The target is a RelE/ParE family toxin from a type II toxin-antitoxin system of Vibrio tritonius, and the binder was an antibody Fv. No experimental measurements went into this work, so all structures and binding outcomes are computational predictions.

Target sequence: MAKRIYVTPLFNKDFLKSELCNGDLISACREIESGNYDASLGGLLYKQRIARKGQGKSGGYRAIVGARIHDVFVFLFLFAKNEQDNISKAEKEALKKLAAVYLKPKVDYAKLEAMVADGSLIKIE

Starting Fv: VH: EVQLQQSGAELVKPGASVKLSCKASGYNFIDSYMYWVKQRPGQGPEWIGEIYPKSGSTKFNEKFKSKATLTVDKSSSTAYIQLSSLTSEDSAVYYCSSGRLFRGLLIPGYYWGQGTTLTVSS VL: DVVMTQTPKFLLVSAGDRVTITCKASQSVGLHVAWYQQKPGQSPKLLIYYAEIRYTGVPDRFTGSGYGTDFTFTISAVQAEDLAVYFCQQYRSYPYTFGGGTKLEIK

Computed backbone of the complex, before any changes:
């Protein structure tokens, strides 16, 4: 099953400042597919820790990921290193609405690829 | 309970200047963009510019860059627009409107003041 | 400047009708489009941002869609209280330009 992995420009800004690489994001998606995520937030959202290969999860970053598992992953937000990752009710609802733009009512692959073409999303691999 | 309370209507003569105010309450004024918008009857709104109160940084529609000056008073949570060299073309309703970043997602114009009517009359 | 061309300029409809308003941007604005409602004598209110996201408290009959240059705002079943001027705004590129507006009247 081919899956598609995207990041938002905001996520990418923080990602490029981090020590993480594309492989770390791909590994995070596989962990979510296996049910190994920190939390399901509802509305197709997951909270997931991401660390460099060879580092423990306790030393890594946390991300909010919108996903239709085994199909499409959109990394929405990367917490700063050592930032508290608690999310207010209002923040959670806003992120659910953002995920829905990409993923609901169903994934429109042509739309996502058009966003990549104009720089509104970045495709991983 | 977000509120943007704008100053009262102004009647001014051509060539004068006027300073309009927008007092904010009920949200984080310092970390939210403040926008100014001009609206004439029968026409679409025109975006004048923005100010970010924390830094004082501004961006302008080039059409208004020499016409408008945007400032804030952080201690009173009040934004100002000063309009100079007034002509009848400046007669309009002027709105302040706030924009909020929410985890990198801009919510533009999520609240608007009641508007200030400016009349420039010879 | 990005020009937002909004159509139609005027709509006269019956309660219960479906209303469709479009905005076309002169260059891609991605998803950075907002839709506002301005009732007579009132200031504008945000209905939709990020092309598709309803703002808090906005009824489900209001929807937005689109990407890039072509954007659509829909009222699925118009109510009498929806009498207003509606306008779009792009907020990807400075200046954050508005469409010209659509006056919606209900007969």
């Amino acid at each position: 099953m081919a899956k598609r992995i995207y990041v938002t420009p905001l996520f990418n800004k923080d990602f490029l400042k981090s020590e993480l690489c594309n492989g770390d994001l791909i590994s995070a998606c596989r962990e979510i597919e296996s049910g190994n995520y920190d939390a399901s937030l509802g509305g197709l959202l997951y909270k997931q820790r991401i660390a460099r290969k060879g580092q423990g999860k306790s030393g890594g970053y946390r991300a909010i990921v919108g996903a239709r598992i085994h199909d499409v992953f959109v990394f929405l937000f990367l917490f700063a290193k050592n930032e508290q990752d608690n999310i207010s009710k209002a923040e959670k609802e806003a992120l659910k609405k953002l995920a829905a733009v990409y993923l609901k009512p169903k994934v429109d692959y042509a739309k996502l690829e058009a966003m990549v073409a104009d720089g509104s999303l970045i495709k991983i691999e | 309970e977000v509120q943007l309370q704008q100053s009262g209507a102004e009647l001014v003569k051509p060539g004068a200047s006027v300073k309009l105010s927008c007092k904010a309450s009920g949200y984080n004024f310092i970390d939210s963009y403040m926008y100014w918008v001009k609206q004439r009857p029968g026409q679409g709104p025109e975006w004048i510019g923005e100010i970010y109160p924390k830094s004082g940084s501004t961006k302008f529609n080039e059409k208004f860059k020499s016409k408008a000056t945007l400032t804030v008073d952080k201690s009173s949570s009040t934004a100002y627009i000063q309009l100079s060299s007034l002509t009848s073309e400046d007669s309009a309703v002027y709105y302040c409107s706030s924009g909020r970043l929410f985890r990198g997602l801009l919510i533009p114009g999520y609240y608007w003041g009641q508007g200030t009517t400016l009349t420039v009359s010879s | 400047d990005v020009v937002m061309t909004q159509t139609p300029k005027f709509l006269l409809v019956s309660a219960g009708d479906r209303v469709t308003i479009t905005c076309k941007a002169s260059q891609s604005v991605g998803l950075h489009v907002a839709w506002y409602q301005q009732k007579p004598g009132q200031s504008p209110k945000l209905l939709i941002y990020y092309a598709e996201i309803r703002y808090t408290g906005v009824p489900d009959r209001f929807t937005g869609s689109g990407y890039g240059t072509d954007f659509t705002f829909t009222i699925s079943a118009v109510q009498a209280e929806d009498l207003a001027v509606y306008f779009c705004q792009q907020y990807r590129s400075y200046p954050y330009t508005f469409g010209g507006g659509t006056k919606l009247e209900i007969k």

Heavy and light chain residues carry the prefixes H: and L:, and target residues have none. Numbering is sequential along each chain, without an antibody numbering scheme.

The site ran along helices bearing E91, A94, L98, V101, M115 and D118, and took in F77 on a strand and E83 in a loop. In the starting model, CDR-H3 sat near F77 and E91, while the light chain covered the stretch from K97 to S120.

## Variant 1: H:F102L, H:R103K and L:I53V

Each mutation shortened a contact residue. H:F102 had rested against E91 and A94, H:R103 had touched F77 and formed salt bridges with E83 and E91, and L:I53 had packed against K97 and V101.

The calculation disfavored the variant. No reliable pose emerged, so although conservative changes may have added up to a looser fit, none could be singled out.

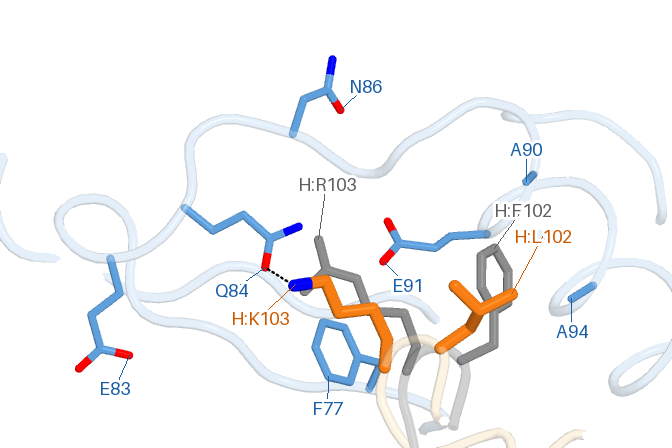
H:R103K and H:F102L near F77, E83, E91 and A94, with old side chains in gray, new ones in orange and target residues in blue. These views use one predicted model apiece and draw its polar contacts as dashes; only those that persist from model to model count as bonds in the text.

## Variant 2: H:L105R and L:I53M

In CDR-H3, H:L105 only grazed L98, while L:I53 in CDR-L2 lay against K97 and V101.

This pair was strongly disfavored, and the Fv could not be placed with confidence. A charge beside hydrophobic L98 may have been costly, though the methionine could also have contributed.

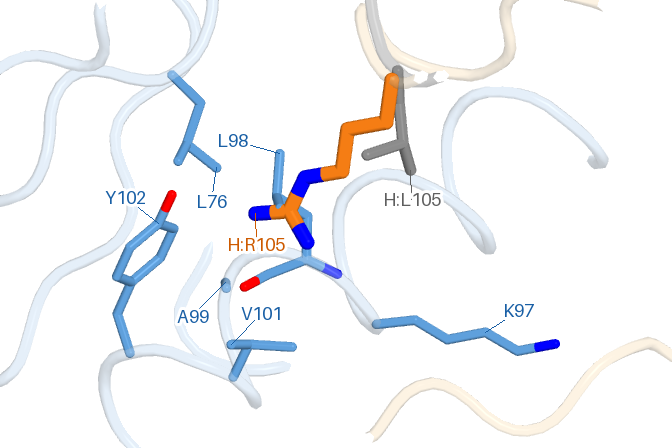
H:L105R near K97, L98 and V101, with the variant laid onto the earlier design's pose.

## Variant 3: H:R103L

This mutation replaced the arginine that touched F77 and paired with E83 and E91.

The calculation favored it, making it the best design so far. Leucine packed against F77, E91 and L95, and H:L105 settled onto L98. Better nonpolar packing apparently outweighed losing the salt bridges, along with the hydrogen bonds from L:S28 to D118 and L:Y50 to Y102.

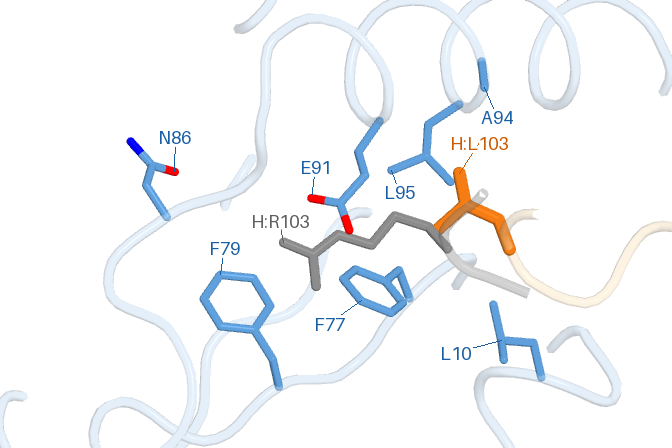
H:R103L among F77, F79, E91 and L95.

## Variant 4: H:L105V and L:L31I

Two leucines became beta-branched residues. H:L105 had contacted L98, and L:L31 in CDR-L1 had contacted V101 and M115.

The variant was favored, and both mutations were carried forward. H:V105 touched A94 and L95 as well as L98, and L:I31 added Y102. H:L103 also reached F79 and I87, and L:S28 regained its hydrogen bond, although L:E52 lost a salt bridge to K111. The new shapes probably fitted the helix more closely, but their separate contributions were unresolved.

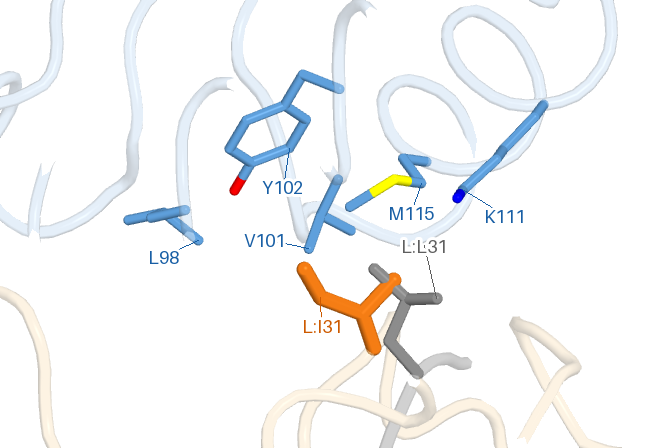
L:L31I beside V101, Y102 and M115.

## Variant 5: H:V105F and L:I31L

An aromatic ring replaced the valine lying against A94, L95 and L98, and L:I31, which touched V101, Y102 and M115, returned to leucine.

The calculation disfavored this by a wide margin. H:F105 found no stable contact, L:L31 lost Y102, and H:L103 slipped off F79 and I87. The ring may have been too large, though the reversion could share the blame.

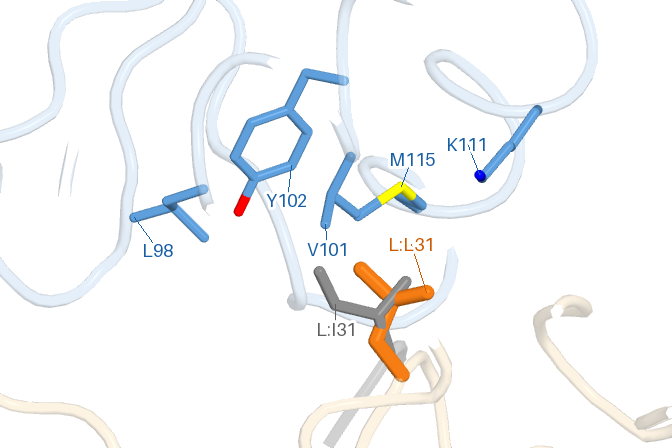
L:I31L next to V101, Y102 and M115.

## Variant 6: H:L103F

Phenylalanine took the place of the leucine nestled among F77, F79, I87, E91 and L95.

This single change was heavily disfavored. The ring kept F77, E91 and L95 but missed F79 and I87, and H:V105 came away from A94 and L95. A broad, rigid side chain probably disturbed the seating of the loop, which new light chain contacts did not offset.

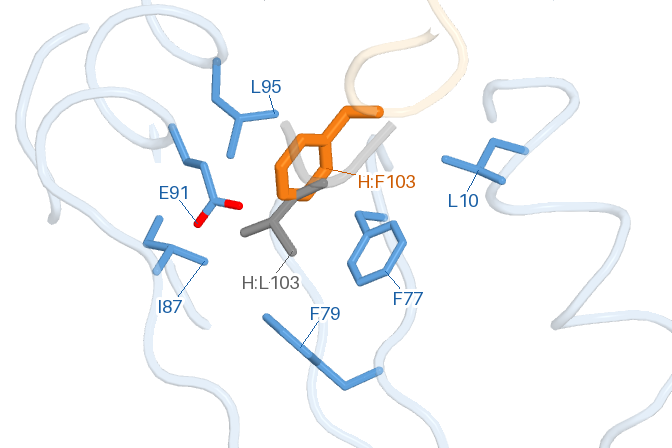
H:L103F among F77, F79, I87, E91 and L95.

## Variant 7: H:V105A

Alanine removed the methyl branches of the valine that met A94, L95 and L98.

The calculation strongly disfavored the smaller residue. It merely brushed L98, and H:L103 again lost F79 and I87. With no other mutation present, this suggested that packing at H:105 helped support the neighboring contacts too.

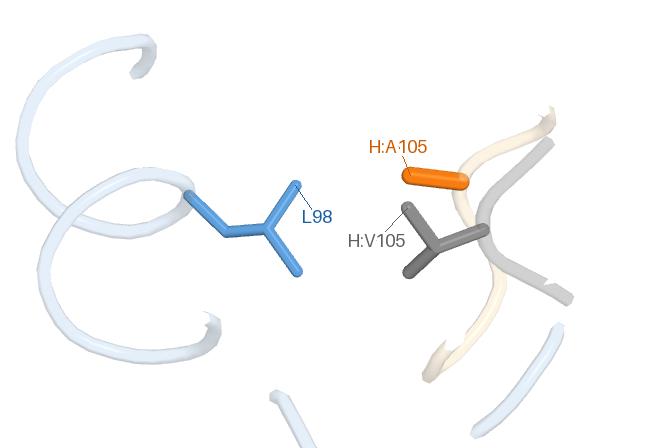
H:V105A near L98, with the old binder laid onto the new pose.

## Variant 8: L:S28Y, L:Y49D and L:Y50F

L:S28 had hydrogen-bonded to D118, the framework residue L:Y49 had skimmed K97, and L:Y50 had packed against L98.

Together the mutations were sharply disfavored, and no dependable pose was found. Crowding at D118 or a new charge near the helix might explain it, but the causes could not be separated.

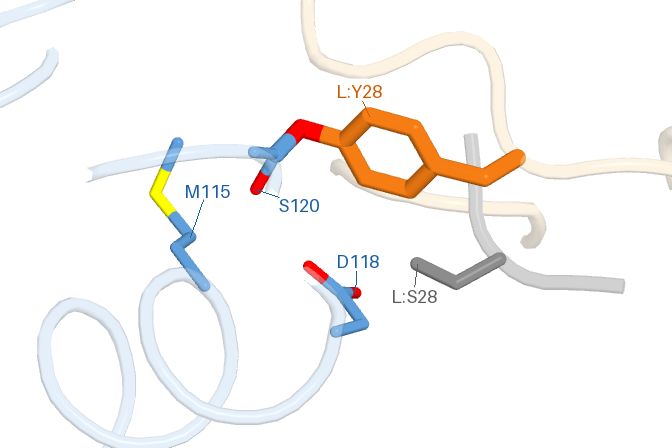
L:S28Y near M115, D118 and S120.

## Variant 9: H:L103F and H:G104D

These mutations altered adjacent CDR-H3 residues. H:L103 had contacted F77, F79, I87, E91 and L95, while H:G104 had only lightly touched L10 and F77.

The calculation disfavored the pair by a large margin. H:D104 formed hydrogen bonds to T8 and the L10 backbone, but H:F103 missed F79 and I87, and H:V105 lost A94 and L95. These losses echoed H:L103F alone, so the aspartate evidently failed to compensate.

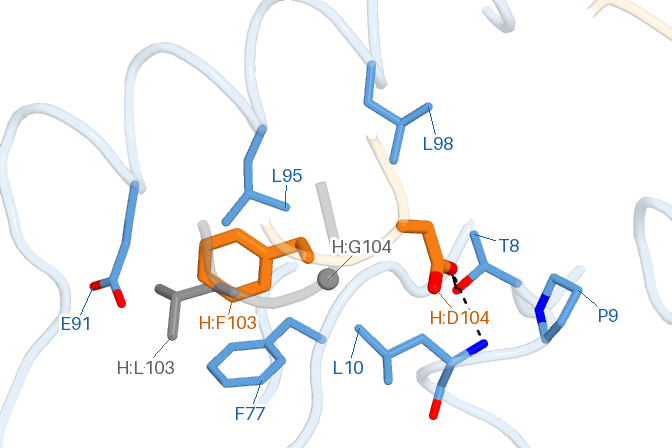
H:L103F and H:G104D near T8, L10, F77 and L95.

## Variant 10: H:L103R, H:Y110R and L:H32N

Arginine returned in place of the leucine packed against F77, F79, I87, E91 and L95. Neither H:Y110 in CDR-H3 nor L:H32 in CDR-L1 had held a persistent target contact.

The calculation favored the combination, which became the best design so far. H:R103 packed against F77, F79 and E91, formed salt bridges with E83 and E91, and hydrogen-bonded to the N86 backbone, while H:V105 let go of L98.

Arginine suits such a site because its hydrocarbon stem can lie against aromatic rings while its tip reaches acids. Leucine had been preferred in variant 3, so the changed surroundings may have mattered. H:R110 and L:N32 made no lasting contacts but could have acted indirectly, so arginine at H:103 could not be credited alone.

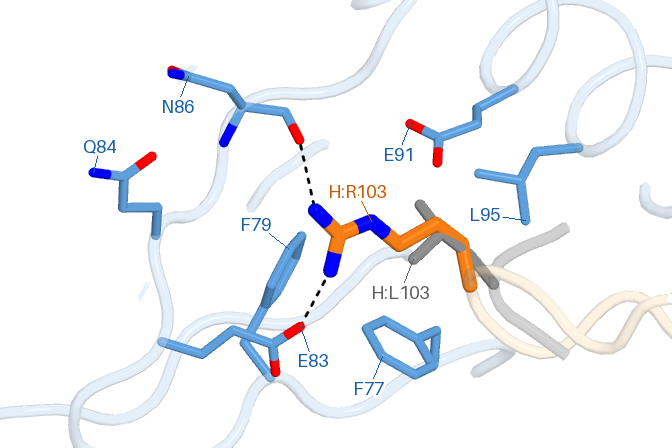
H:L103R among F77, F79, E83, N86 and E91.

## Variant 11: H:V105I and L:R54T

H:V105, against A94 and L95, grew by one carbon, and L:R54, at the fringe of K97, became threonine.

The calculation was essentially neutral, so the best design so far stayed in place. Isoleucine kept the same partners and threonine remained peripheral, suggesting room for either beta-branched hydrophobe at H:105.

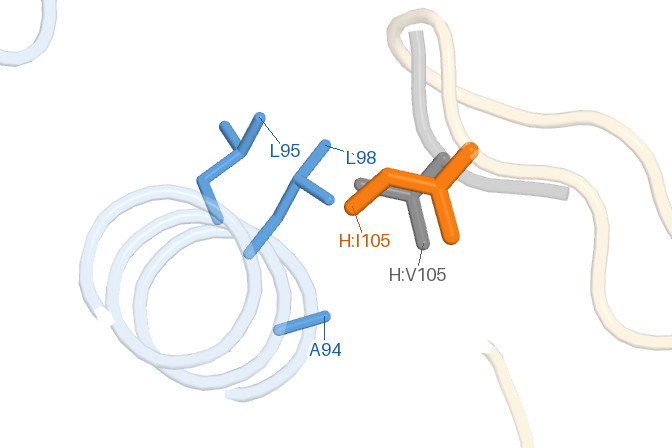
H:V105I beside A94, L95 and L98.

## Variant 12: H:R103K, L:S28I and L:Y49W

H:R103 had packed against F77 and F79 and bonded to E83, E91 and N86. L:S28 had hydrogen-bonded to D118, and L:Y49 had no consistent contact.

This set was disfavored. Lysine kept the packing and the E91 salt bridge but lost E83 and N86. L:I28 touched D118 without a hydrogen bond, and L:W49 just grazed A94. The missing polar contacts were a plausible cause, since lysine cannot span partners as arginine's broad tip can.

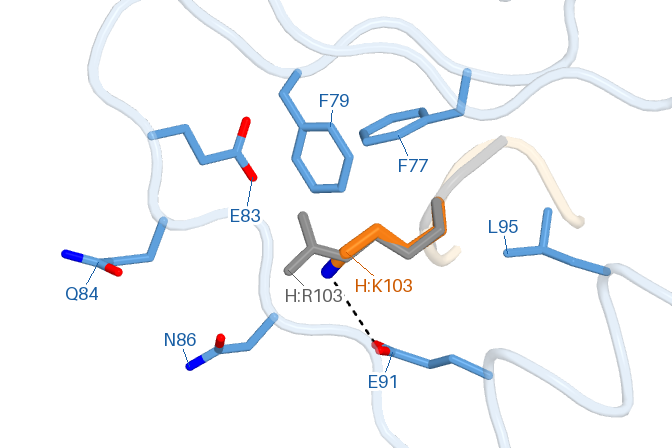
H:R103K near F77, F79, E83, N86 and E91.

## Variant 13: L:G30M

A long side chain was added in CDR-L1, where glycine had made only glancing contact with M115 and S120.

The calculation came out strongly against it. Methionine packed against V101, Y102 and M115, but the pose shifted. H:F102 lost A94, H:R103 lost its packing against E91, and L:S28 lost its hydrogen bond to D118. The added bulk probably displaced the Fv.

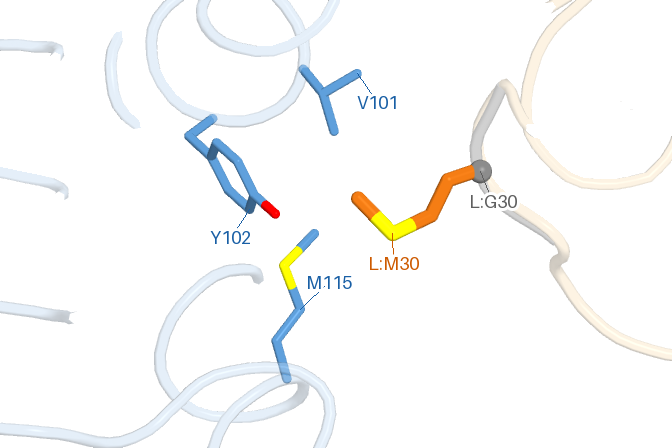
L:G30M near V101, Y102 and M115, with the old binder laid onto the new pose.

## Variant 14: H:F102W and L:R54K

Tryptophan replaced the ring resting on E91 and A94, and lysine replaced the arginine at the edge of K97.

The variant was disfavored by the calculation. H:W102 kept both partners and added A90, H:V105 regained L98, and L:K54 stayed marginal. These contacts did not explain the result.

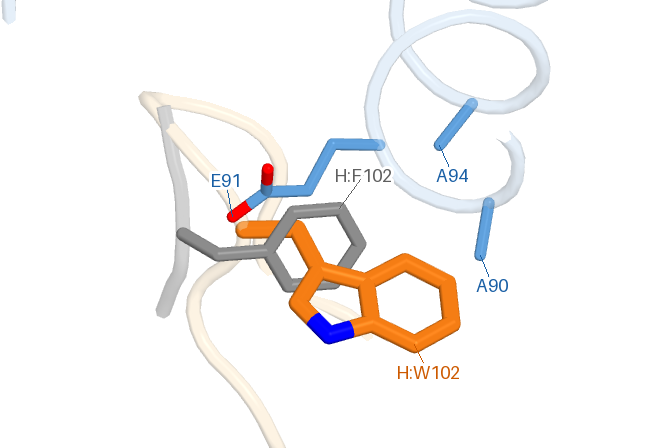
H:F102W against A90, E91 and A94.

## Variant 15: H:R103H and L:S28G

Both positions had supplied polar contacts, H:R103 to E83, E91 and N86, and L:S28 to D118.

The calculation disfavored the pair. Histidine packed against F77, I87 and L95 without arginine's polar bonds, and glycine scarcely reached D118. New salt bridges from H:R100 to E91 and L:E52 to K111 apparently did not repay the losses.

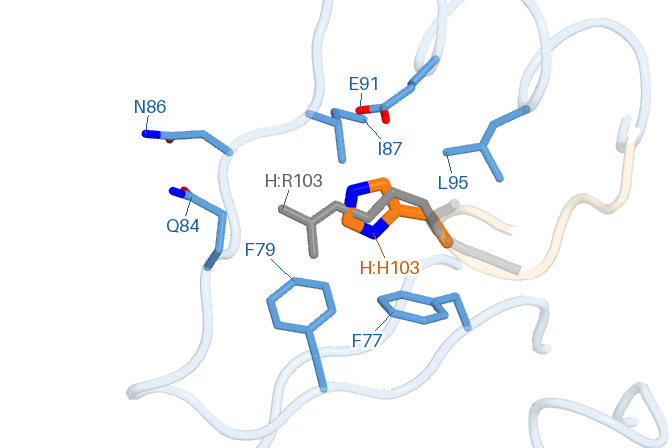
H:R103H among F77, I87, E91 and L95.

## Variant 16: H:G104Y, H:V105F and L:S28D

H:G104 had lain close to L10, L76, F77 and L98, H:V105 had packed against A94 and L95, and L:S28 had bonded to D118.

This variant was heavily disfavored and yielded no trustworthy pose. Adjacent rings may have overfilled the space under CDR-H3, and the aspartate may have repelled D118.

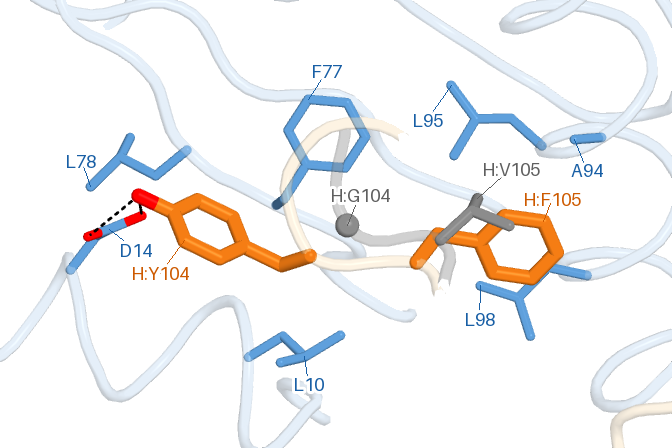
H:G104Y and H:V105F near L10, F77, A94, L95 and L98.

## What the predictions favor

The best design overall was variant 10, which differed from the start by H:L105V, H:Y110R, L:L31I and L:H32N. The calculation strongly favored it over the starting Fv and predicted its interface with confidence.

Final Fv: VH: EVQLQQSGAELVKPGASVKLSCKASGYNFIDSYMYWVKQRPGQGPEWIGEIYPKSGSTKFNEKFKSKATLTVDKSSSTAYIQLSSLTSEDSAVYYCSSGRLFRGVLIPGRYWGQGTTLTVSS VL: DVVMTQTPKFLLVSAGDRVTITCKASQSVGINVAWYQQKPGQSPKLLIYYAEIRYTGVPDRFTGSGYGTDFTFTISAVQAEDLAVYFCQQYRSYPYTFGGGTKLEIK

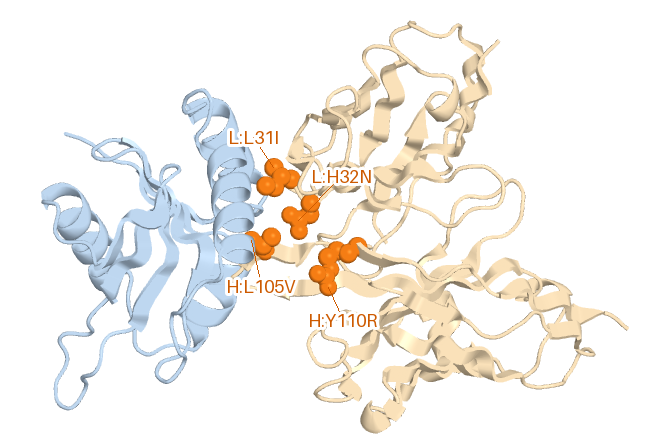
The whole final complex, with the target in pale blue, the binder in pale orange and side chains that differ from the start as orange spheres.

On the heavy chain, the predictions favored a nonaromatic side chain at H:103 that could pack against F77 and F79. Leucine served, as did arginine, which also reached E83, E91 and N86. H:105 suited valine or isoleucine against A94 and L95, and H:F102 covered E91 and A94.

On the light chain, the favored design placed L:I31 against V101, Y102 and M115, with L:Y50 on L98 and L:I53 on K97 and V101. A small hydrogen-bond donor at L:28 met D118, though its role was never tested alone.

The clearest changes to avoid were phenylalanine at H:103, alanine at H:105 and methionine at L:30, each strongly disfavored by itself. Variants with phenylalanine or arginine at H:105, or a replacement for H:G104, also fared poorly, always alongside other mutations. Overall, the predictions favored side chains that fitted this surface closely over bulkier ones that gained a contact while unseating their neighbors.